Binder edits against a Ligilactobacillus YigZ family protein

The target is a YigZ family protein from Ligilactobacillus, possibly a single domain of it: MNQPYLTIKEDGSVEQTIKKSQFICCIFRIKNEEQAQEILAKQRSLHKKATHICFAYMTGDQDQIQRESDNGEPQGTAGVPILEVLKANKIHDVLAIVIRYFGGIKLGAGGLIRAYSSSCAQAIEAVGIVKRVIQTKVTITIEYPLWGKLQNFLTNEKIALLDTIYTDKIQAVICVDSDKISDCKQKIMDLLAGNCLFETGTDILNYVQLEIP

The starting minibinder: QSAAELFKKLMKKLREIKDKYFDEDSEKSIIFNMIFNRLFNKFFKNDDKEFDEELVEKLLEELIKRIQ

This is the structural model for those sequences.
Amino acid sequence: MNQPYLTIKEDGSVEQTIKKSQFICCIFRIKNEEQAQEILAKQRSLHKKATHICFAYMTGDQDQIQRESDNGEPQGTAGVPILEVLKANKIHDVLAIVIRYFGGIKLGAGGLIRAYSSSCAQAIEAVGIVKRVIQTKVTITIEYPLWGKLQNFLTNEKIALLDTIYTDKIQAVICVDSDKISDCKQKIMDLLAGNCLFETGTDILNYVQLEIP
Amino acid sequence: QSAAELFKKLMKKLREIKDKYFDEDSEKSIIFNMIFNRLFNKFFKNDDKEFDEELVEKLLEELIKRIQ
């Protein structure tokens, strides 16, 4: 799939206590349903005394695989809340597991929905969200008098300059979203009146952290 | 009617708001998710509040104010 999408930055966990119950949310990036089940099995082994181990995950090239479980909580009070938080954050290829150790005070249906959804939301906030993009390395070869013009363009367009190689000419290595290469090349050709050579490298998969003001 | 049904309605409306105001790939969508998560935790941190239609409407109204 060549389309960018959002996912979590890294695996992680958070914990909160609500009416003496401990809720631990563990969140994982996953590649497929098999990996999700392997992670679930490990968590069940680590938390054998937990009262409930609830989860939701989304995976597949078109998010066609969506699963959730209440694991003994009342129907619709745990798994669905977790899944809906994943959907609302529009993150993909993610498994969220919320482990509950009952503390002796019952939560009503609304309290359970709050506990499971907030646990998932806090885990997402703690680990962060990244954009998965397909990018391509492009090498631009120019004569030295044109370097200032190119540098200004790259800075103004916020295009990352990965490397610069100085020989009898300048080779600037940049990284461009694969779907924007043609537009980027055209802008640089117009800027430099065609006095540039492009060498397109291979596509790479990158996870780009988004800057939050 | 039920708390679970109200929650699904809230989350569906949240997705509709994001689709109307943000491209799925935009940085604003990420900021929106963070604002929602913080508001949701704030609104539901007090165990005494009932999860009802009034609370859902307040959450949605506050969210819309912040994206404008």

All structures and binding outcomes here are computational estimates, and none has been measured.

1. Q: True or false: relative to the starting design, our first template, F7E would favor binding to the target. A: False; it is predicted to disfavor binding. F7, in the binder's first helix, rests against target P81, E84, I113 and S117, and with glutamate there the model cannot place the binder reliably. A negative charge probably suits neither the nonpolar P81 and I113 nor the acidic E84. The template stays.

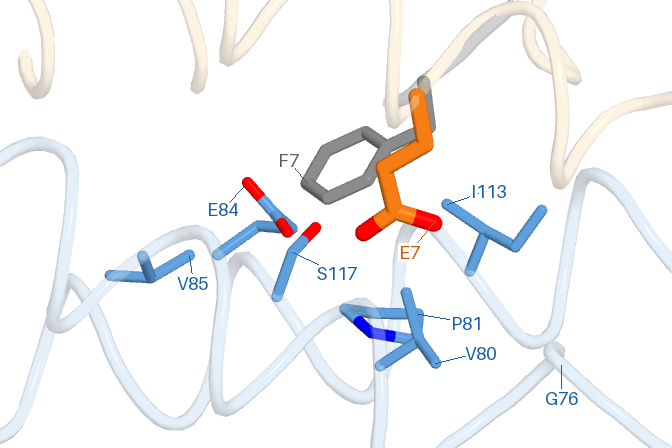
F7E laid onto the template's pose near target P81, E84, I113 and S117, with the old side chain gray, the new one orange and target residues blue. Each close-up shows one of several predicted models, with close polar atoms joined by dashes; the text follows the consensus of the predictions, so the two can differ.

2. Q: If F7K+E24D were made, would you expect a stronger or weaker binder? A: Weaker, by prediction, and the edits are dropped. The template has F7's packing and a salt bridge from its loop residue E24 to target K90; the variant has no dependable pose. With both charges now tried at position 7, losing the ring is a likely cause, though the shorter D24 may contribute.

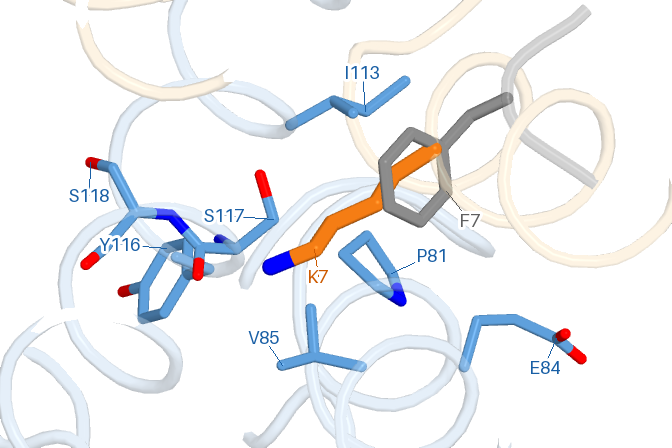
F7K laid onto the template's pose near target P81, E84, I113 and S117.

3. Q: Say whether D25E hurts or helps binding. A: It is predicted to help. In the loop between the binder's helices, D25 only grazes target K131, whereas E25 lies against both K131 and P4. The extra methylene seems to supply reach while keeping a charge that suits lysine. The gain comes despite binder R15 now sitting near the similarly charged target K87. D25E enters the template.

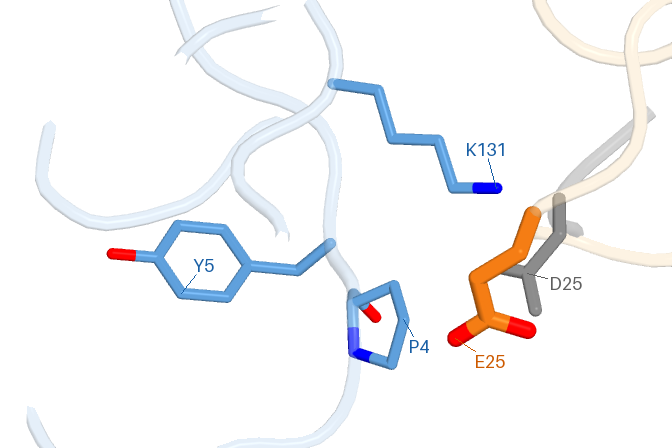
D25E with target P4, Y5 and K131.

4. Q: Rate D47E: helps, hurts, or neutral? A: Neutral in the prediction. Binder D47, in the loop after the second helix, lies against target I18 and K19. Glutamate keeps those contacts and adds a hydrogen bond to the K19 backbone, which may gain little if it merely replaces one to water. The template keeps D47.

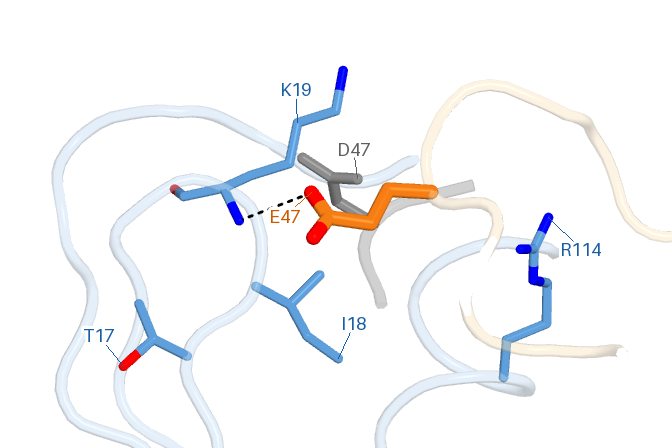
D47E with target T17, I18, K19 and R114.

5. Q: Up, down, or flat: where does E24L+N37M send predicted binding? A: Flat. L24 gives up the binder's contact with target K90. In the second helix, N37 hydrogen-bonds to target N89 and touches I124, while M37 settles against S117 and A121 instead. Binder N33 also shifts its hydrogen bond from the backbone of target N89 to that of A88. New packing may offset the losses, and neither edit is kept.

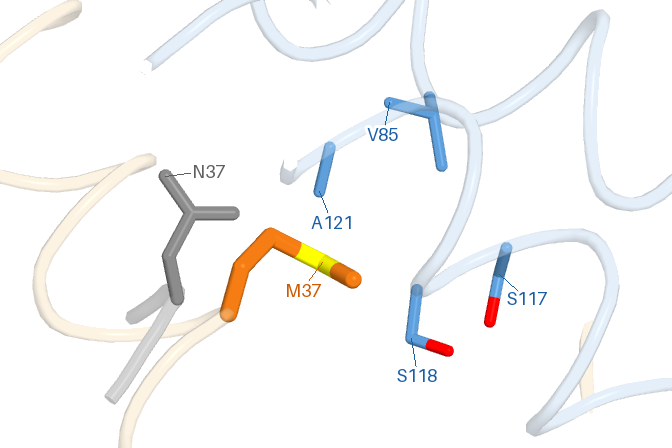
N37M near target V85, S117, S118 and A121, with the old binder laid onto the new pose.

6. Q: True or false: relative to the template, R38M would favor binding. A: False; the model expects weaker binding. R38, in the binder's second helix, lies against target E125 and forms a salt bridge with it. Methionine is long but uncharged and finds no lasting contact, which suggests that the charge pairing matters here. R38 stays.

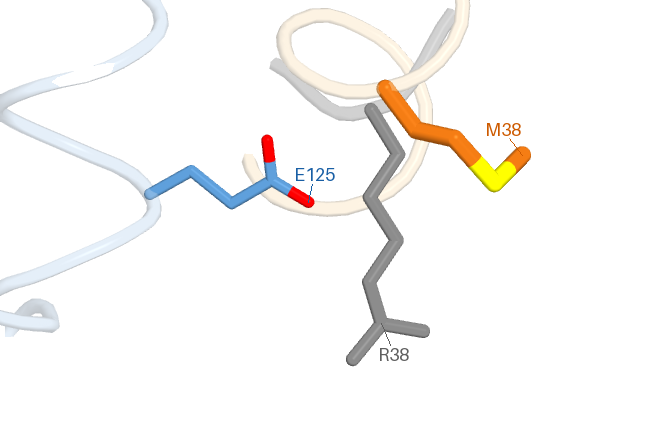
R38M with target E125.

7. Q: Would M11Q+E27K make a stronger or weaker binder? A: Weaker, as computed. In the template, M11 in the first helix nestles against target E84 and V85, and E27 in the second touches target L210. The variant cannot be positioned with confidence. Polar glutamine may be a poor partner for V85, but its effect cannot be separated from the charge reversal at position 27. Both edits are discarded.

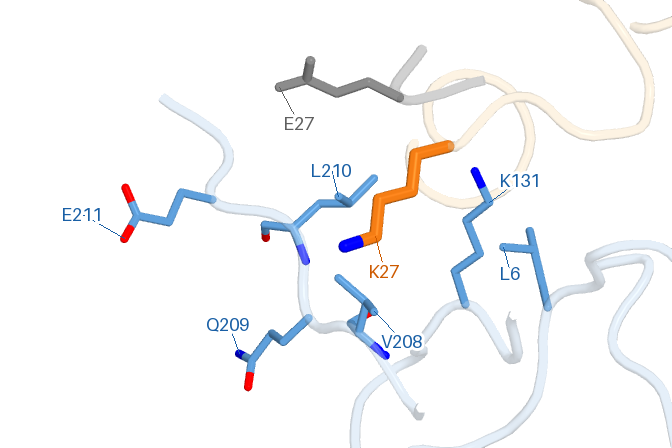
E27K laid onto the template's pose near target L6, K131, L210 and E211.

8. Q: Say whether A4L+E25L hurts or helps binding. A: It helps greatly, by prediction. Near the start of the binder's first helix, A4 hardly reaches target G76 and I113, while L4 fits against both. L25 leaves target K131 and lies along P4, Y5 and L6. Elsewhere, binder N41 gains a hydrogen bond to target E125, and binder K45 meets target Q16. Both leucines plausibly bury nonpolar surface, though their separate shares are unknown. Both join the template.

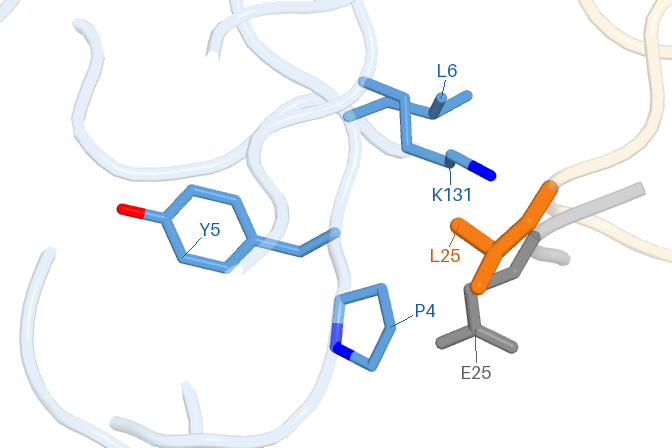
E25L with target P4, Y5, L6 and K131.

9. Q: Rate R15Y+E27M: helps, hurts, or neutral? A: The prediction is that it hurts. R15, in the binder's first helix, forms a salt bridge with target E84 and touches A88; tyrosine loses both and leans on K90. M27 touches target L210 just as E27 does. The recently gained contacts of binder N41 and K45 also vanish. The broken salt bridge is a plausible cause, though untested alone. The template is unchanged.

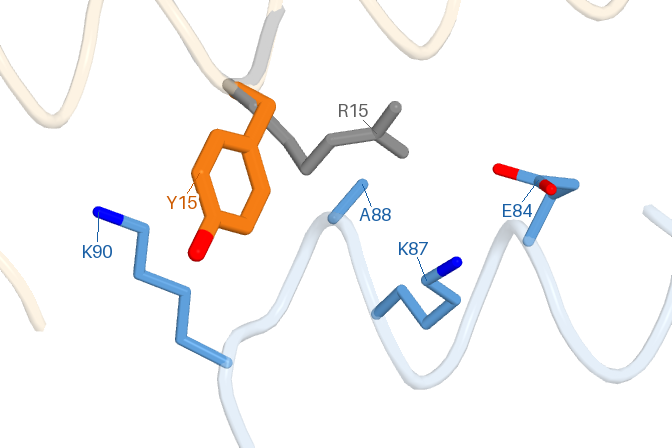
R15Y with target E84, K87, A88 and K90.

10. Q: Answer with up, down, or flat: how does F40Y+K45R affect predicted binding? A: Down. Both positions are in the binder's second helix. F40 covers target S117 and A121, while Y40 hydrogen-bonds to S117 and trades A121 for S118. R45 only brushes target Q16, where K45 sits snugly, and binder M11 loses target V85. The new hydrogen bond may not repay the lost packing. Neither edit is carried forward.

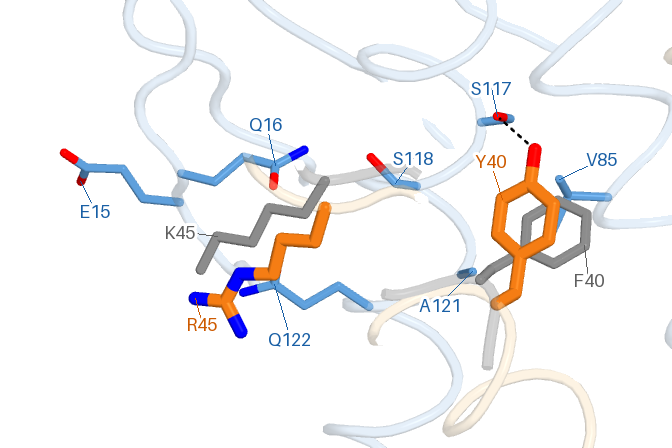
F40Y+K45R with target Q16, S117, S118, A121 and Q122.

11. Q: True or false: relative to the template, N41G+K45G would favor binding. A: True, according to the model. Binder N41 touches target Q122 and hydrogen-bonds to E125, and K45 touches Q16. The glycines merely skim this surface, while binder K18 gains a hydrogen bond to the backbone of target A88. The contacts do not readily explain the gain, and glycine usually destabilizes a helix, but removing bulk may let the binder seat better. Both edits enter the template.

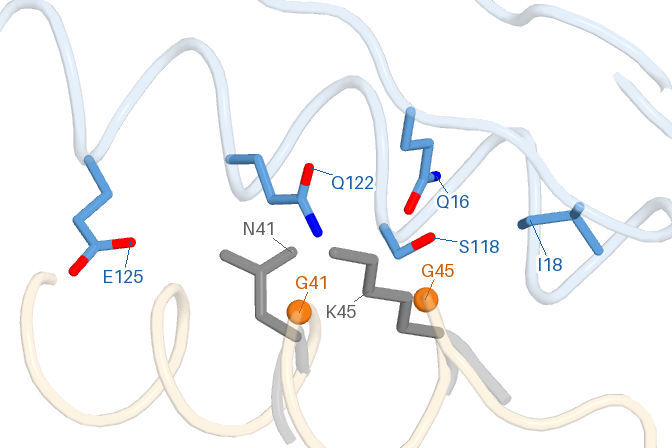
N41G+K45G with target Q16, I18, S118, Q122 and E125.

12. Q: If M11V+F44L were made, would you call the result a stronger or weaker binder? A: Much weaker, in the prediction. The template sets M11 against target E84 and V85, and F44, late in the second helix, against target R114. No trustworthy pose emerges for the variant. Valine is shorter than methionine and less suited to helices, and leucine lacks a ring to lay against arginine, so either could be responsible. The template stands.

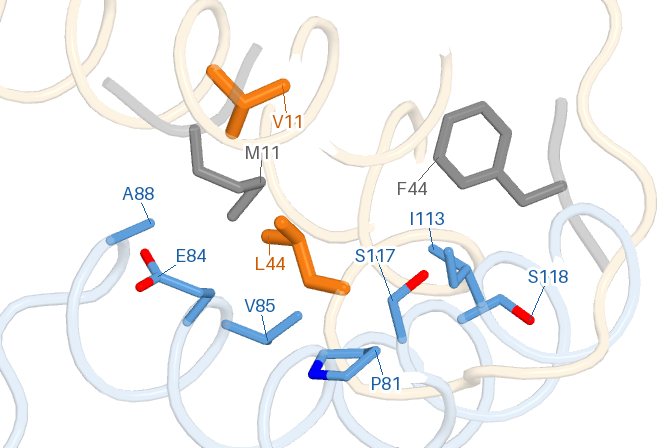
M11V+F44L laid onto the template's pose near target E84, V85, S117 and S118.

13. Q: Say whether F44D hurts or helps binding. A: Neither; predicted binding is about the same. The binder's contact at position 44 moves from target R114 to I18, while binder K8 picks up target V80 and binder F40 loses target A121. The ring thus appears dispensable, which casts more suspicion on M11V in round 12 without proving it. The template keeps F44.

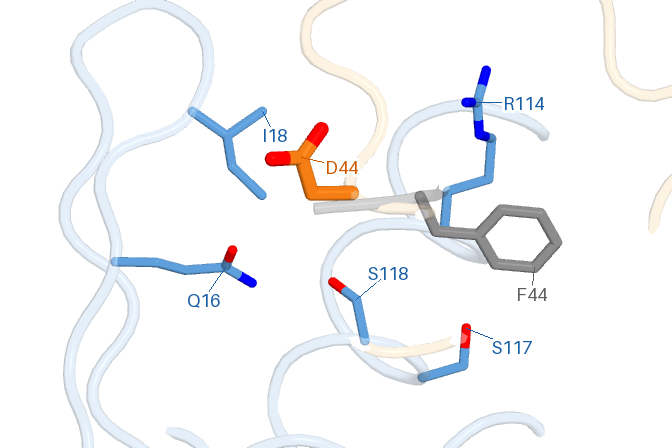
F44D with target Q16, I18, R114, S117 and S118.

14. Q: Rate E24K+F44Y: helps, hurts, or neutral? A: It is expected to hurt badly. Binder E24 rests on target K90, whereas K24 leaves it and just grazes L6. Y44 retains the contact with target R114. Binder M11, F36 and F51 lose target V85, N89 and G110 respectively. Since a variant with uncharged L24 holds level in round 5, repulsion between the lysines is a reasonable guess, but the tyrosine's hydroxyl could also matter. Both edits are left out.

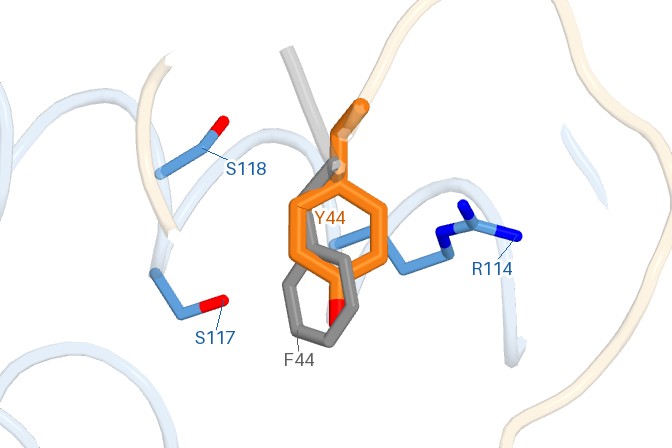
F44Y with target R114, S117 and S118.

15. Q: Up, down, or flat: what does M34N+N37T do to predicted binding? A: Sharply down. In the binder's second helix, M34 lightly touches target E125 and I212, and N34 holds no stable contact. T37 preserves the hydrogen bond to target N89 but exchanges I124 for E125. Binder I30 loses target I129, and binder K18 loses its hydrogen bond to target A88. Asparagine and threonine both favor helices less than methionine does, so the helix may suffer, but neither edit is isolated. The template stays.

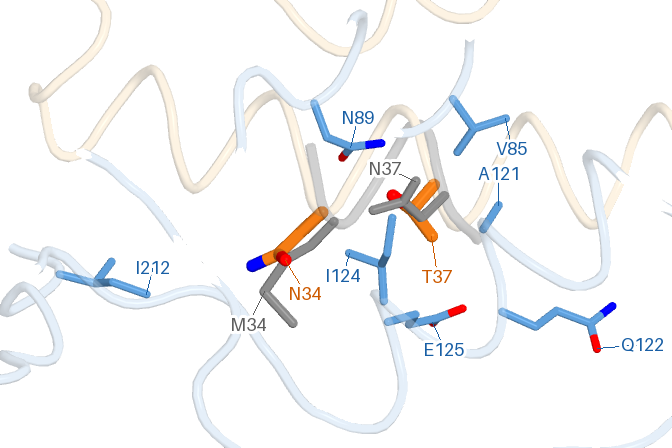
M34N+N37T with target N89, A121, I124, E125 and I212.

16. Q: True or false: relative to the template, F7L would favor binding. A: False; it is predicted to disfavor binding strongly. Replacing the binder ring that sits among target P81, E84, I113 and S117 again leaves the pose uncertain. Leucine is nonpolar, so unwanted charge cannot be the whole story at position 7. The site probably needs phenylalanine's size and flat shape. F7 is retained.

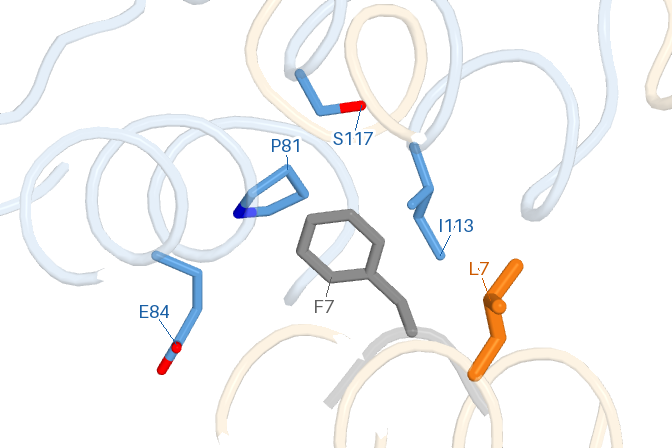
F7L laid onto the template's pose near target P81, E84, I113 and S117.

The best design overall is the template from round 11, with A4L+D25L+N41G+K45G relative to the start. Its modelled interface is confident and its predicted binding far better: QSALELFKKLMKKLREIKDKYFDELSEKSIIFNMIFNRLFGKFFGNDDKEFDEELVEKLLEELIKRIQ

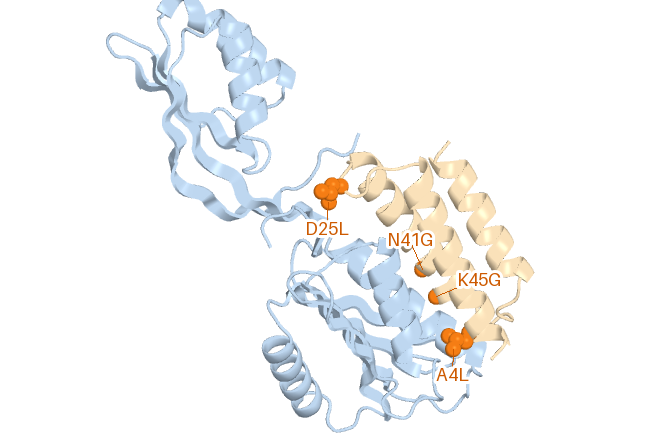
The final complex, with the target pale blue, the binder pale orange and side chains that differ from the start as orange spheres.

What does this target want from a binder? The predictions most clearly favor phenylalanine at binder position 7, against target P81, E84, I113 and S117; charged residues and leucine fare poorly there. They also favor, as a pair, leucine at 4 against target G76 and I113 and leucine at 25 against target P4, Y5 and L6. Binder R38 is worth keeping beside target E125, although the final model shows packing there without the earlier salt bridge.

On evidence from paired edits only, the predictions favor a long nonpolar M11 at target V85, a positive R15 at target E84, F40 over target S117 and A121, and glycines at binder 41 and 45. They argue against lysine at 24 together with tyrosine at 44, and against asparagine at 34 together with threonine at 37. Binder position 44 tolerates aspartate and 47 either acid, and an added hydrogen bond does not by itself promise better predicted binding.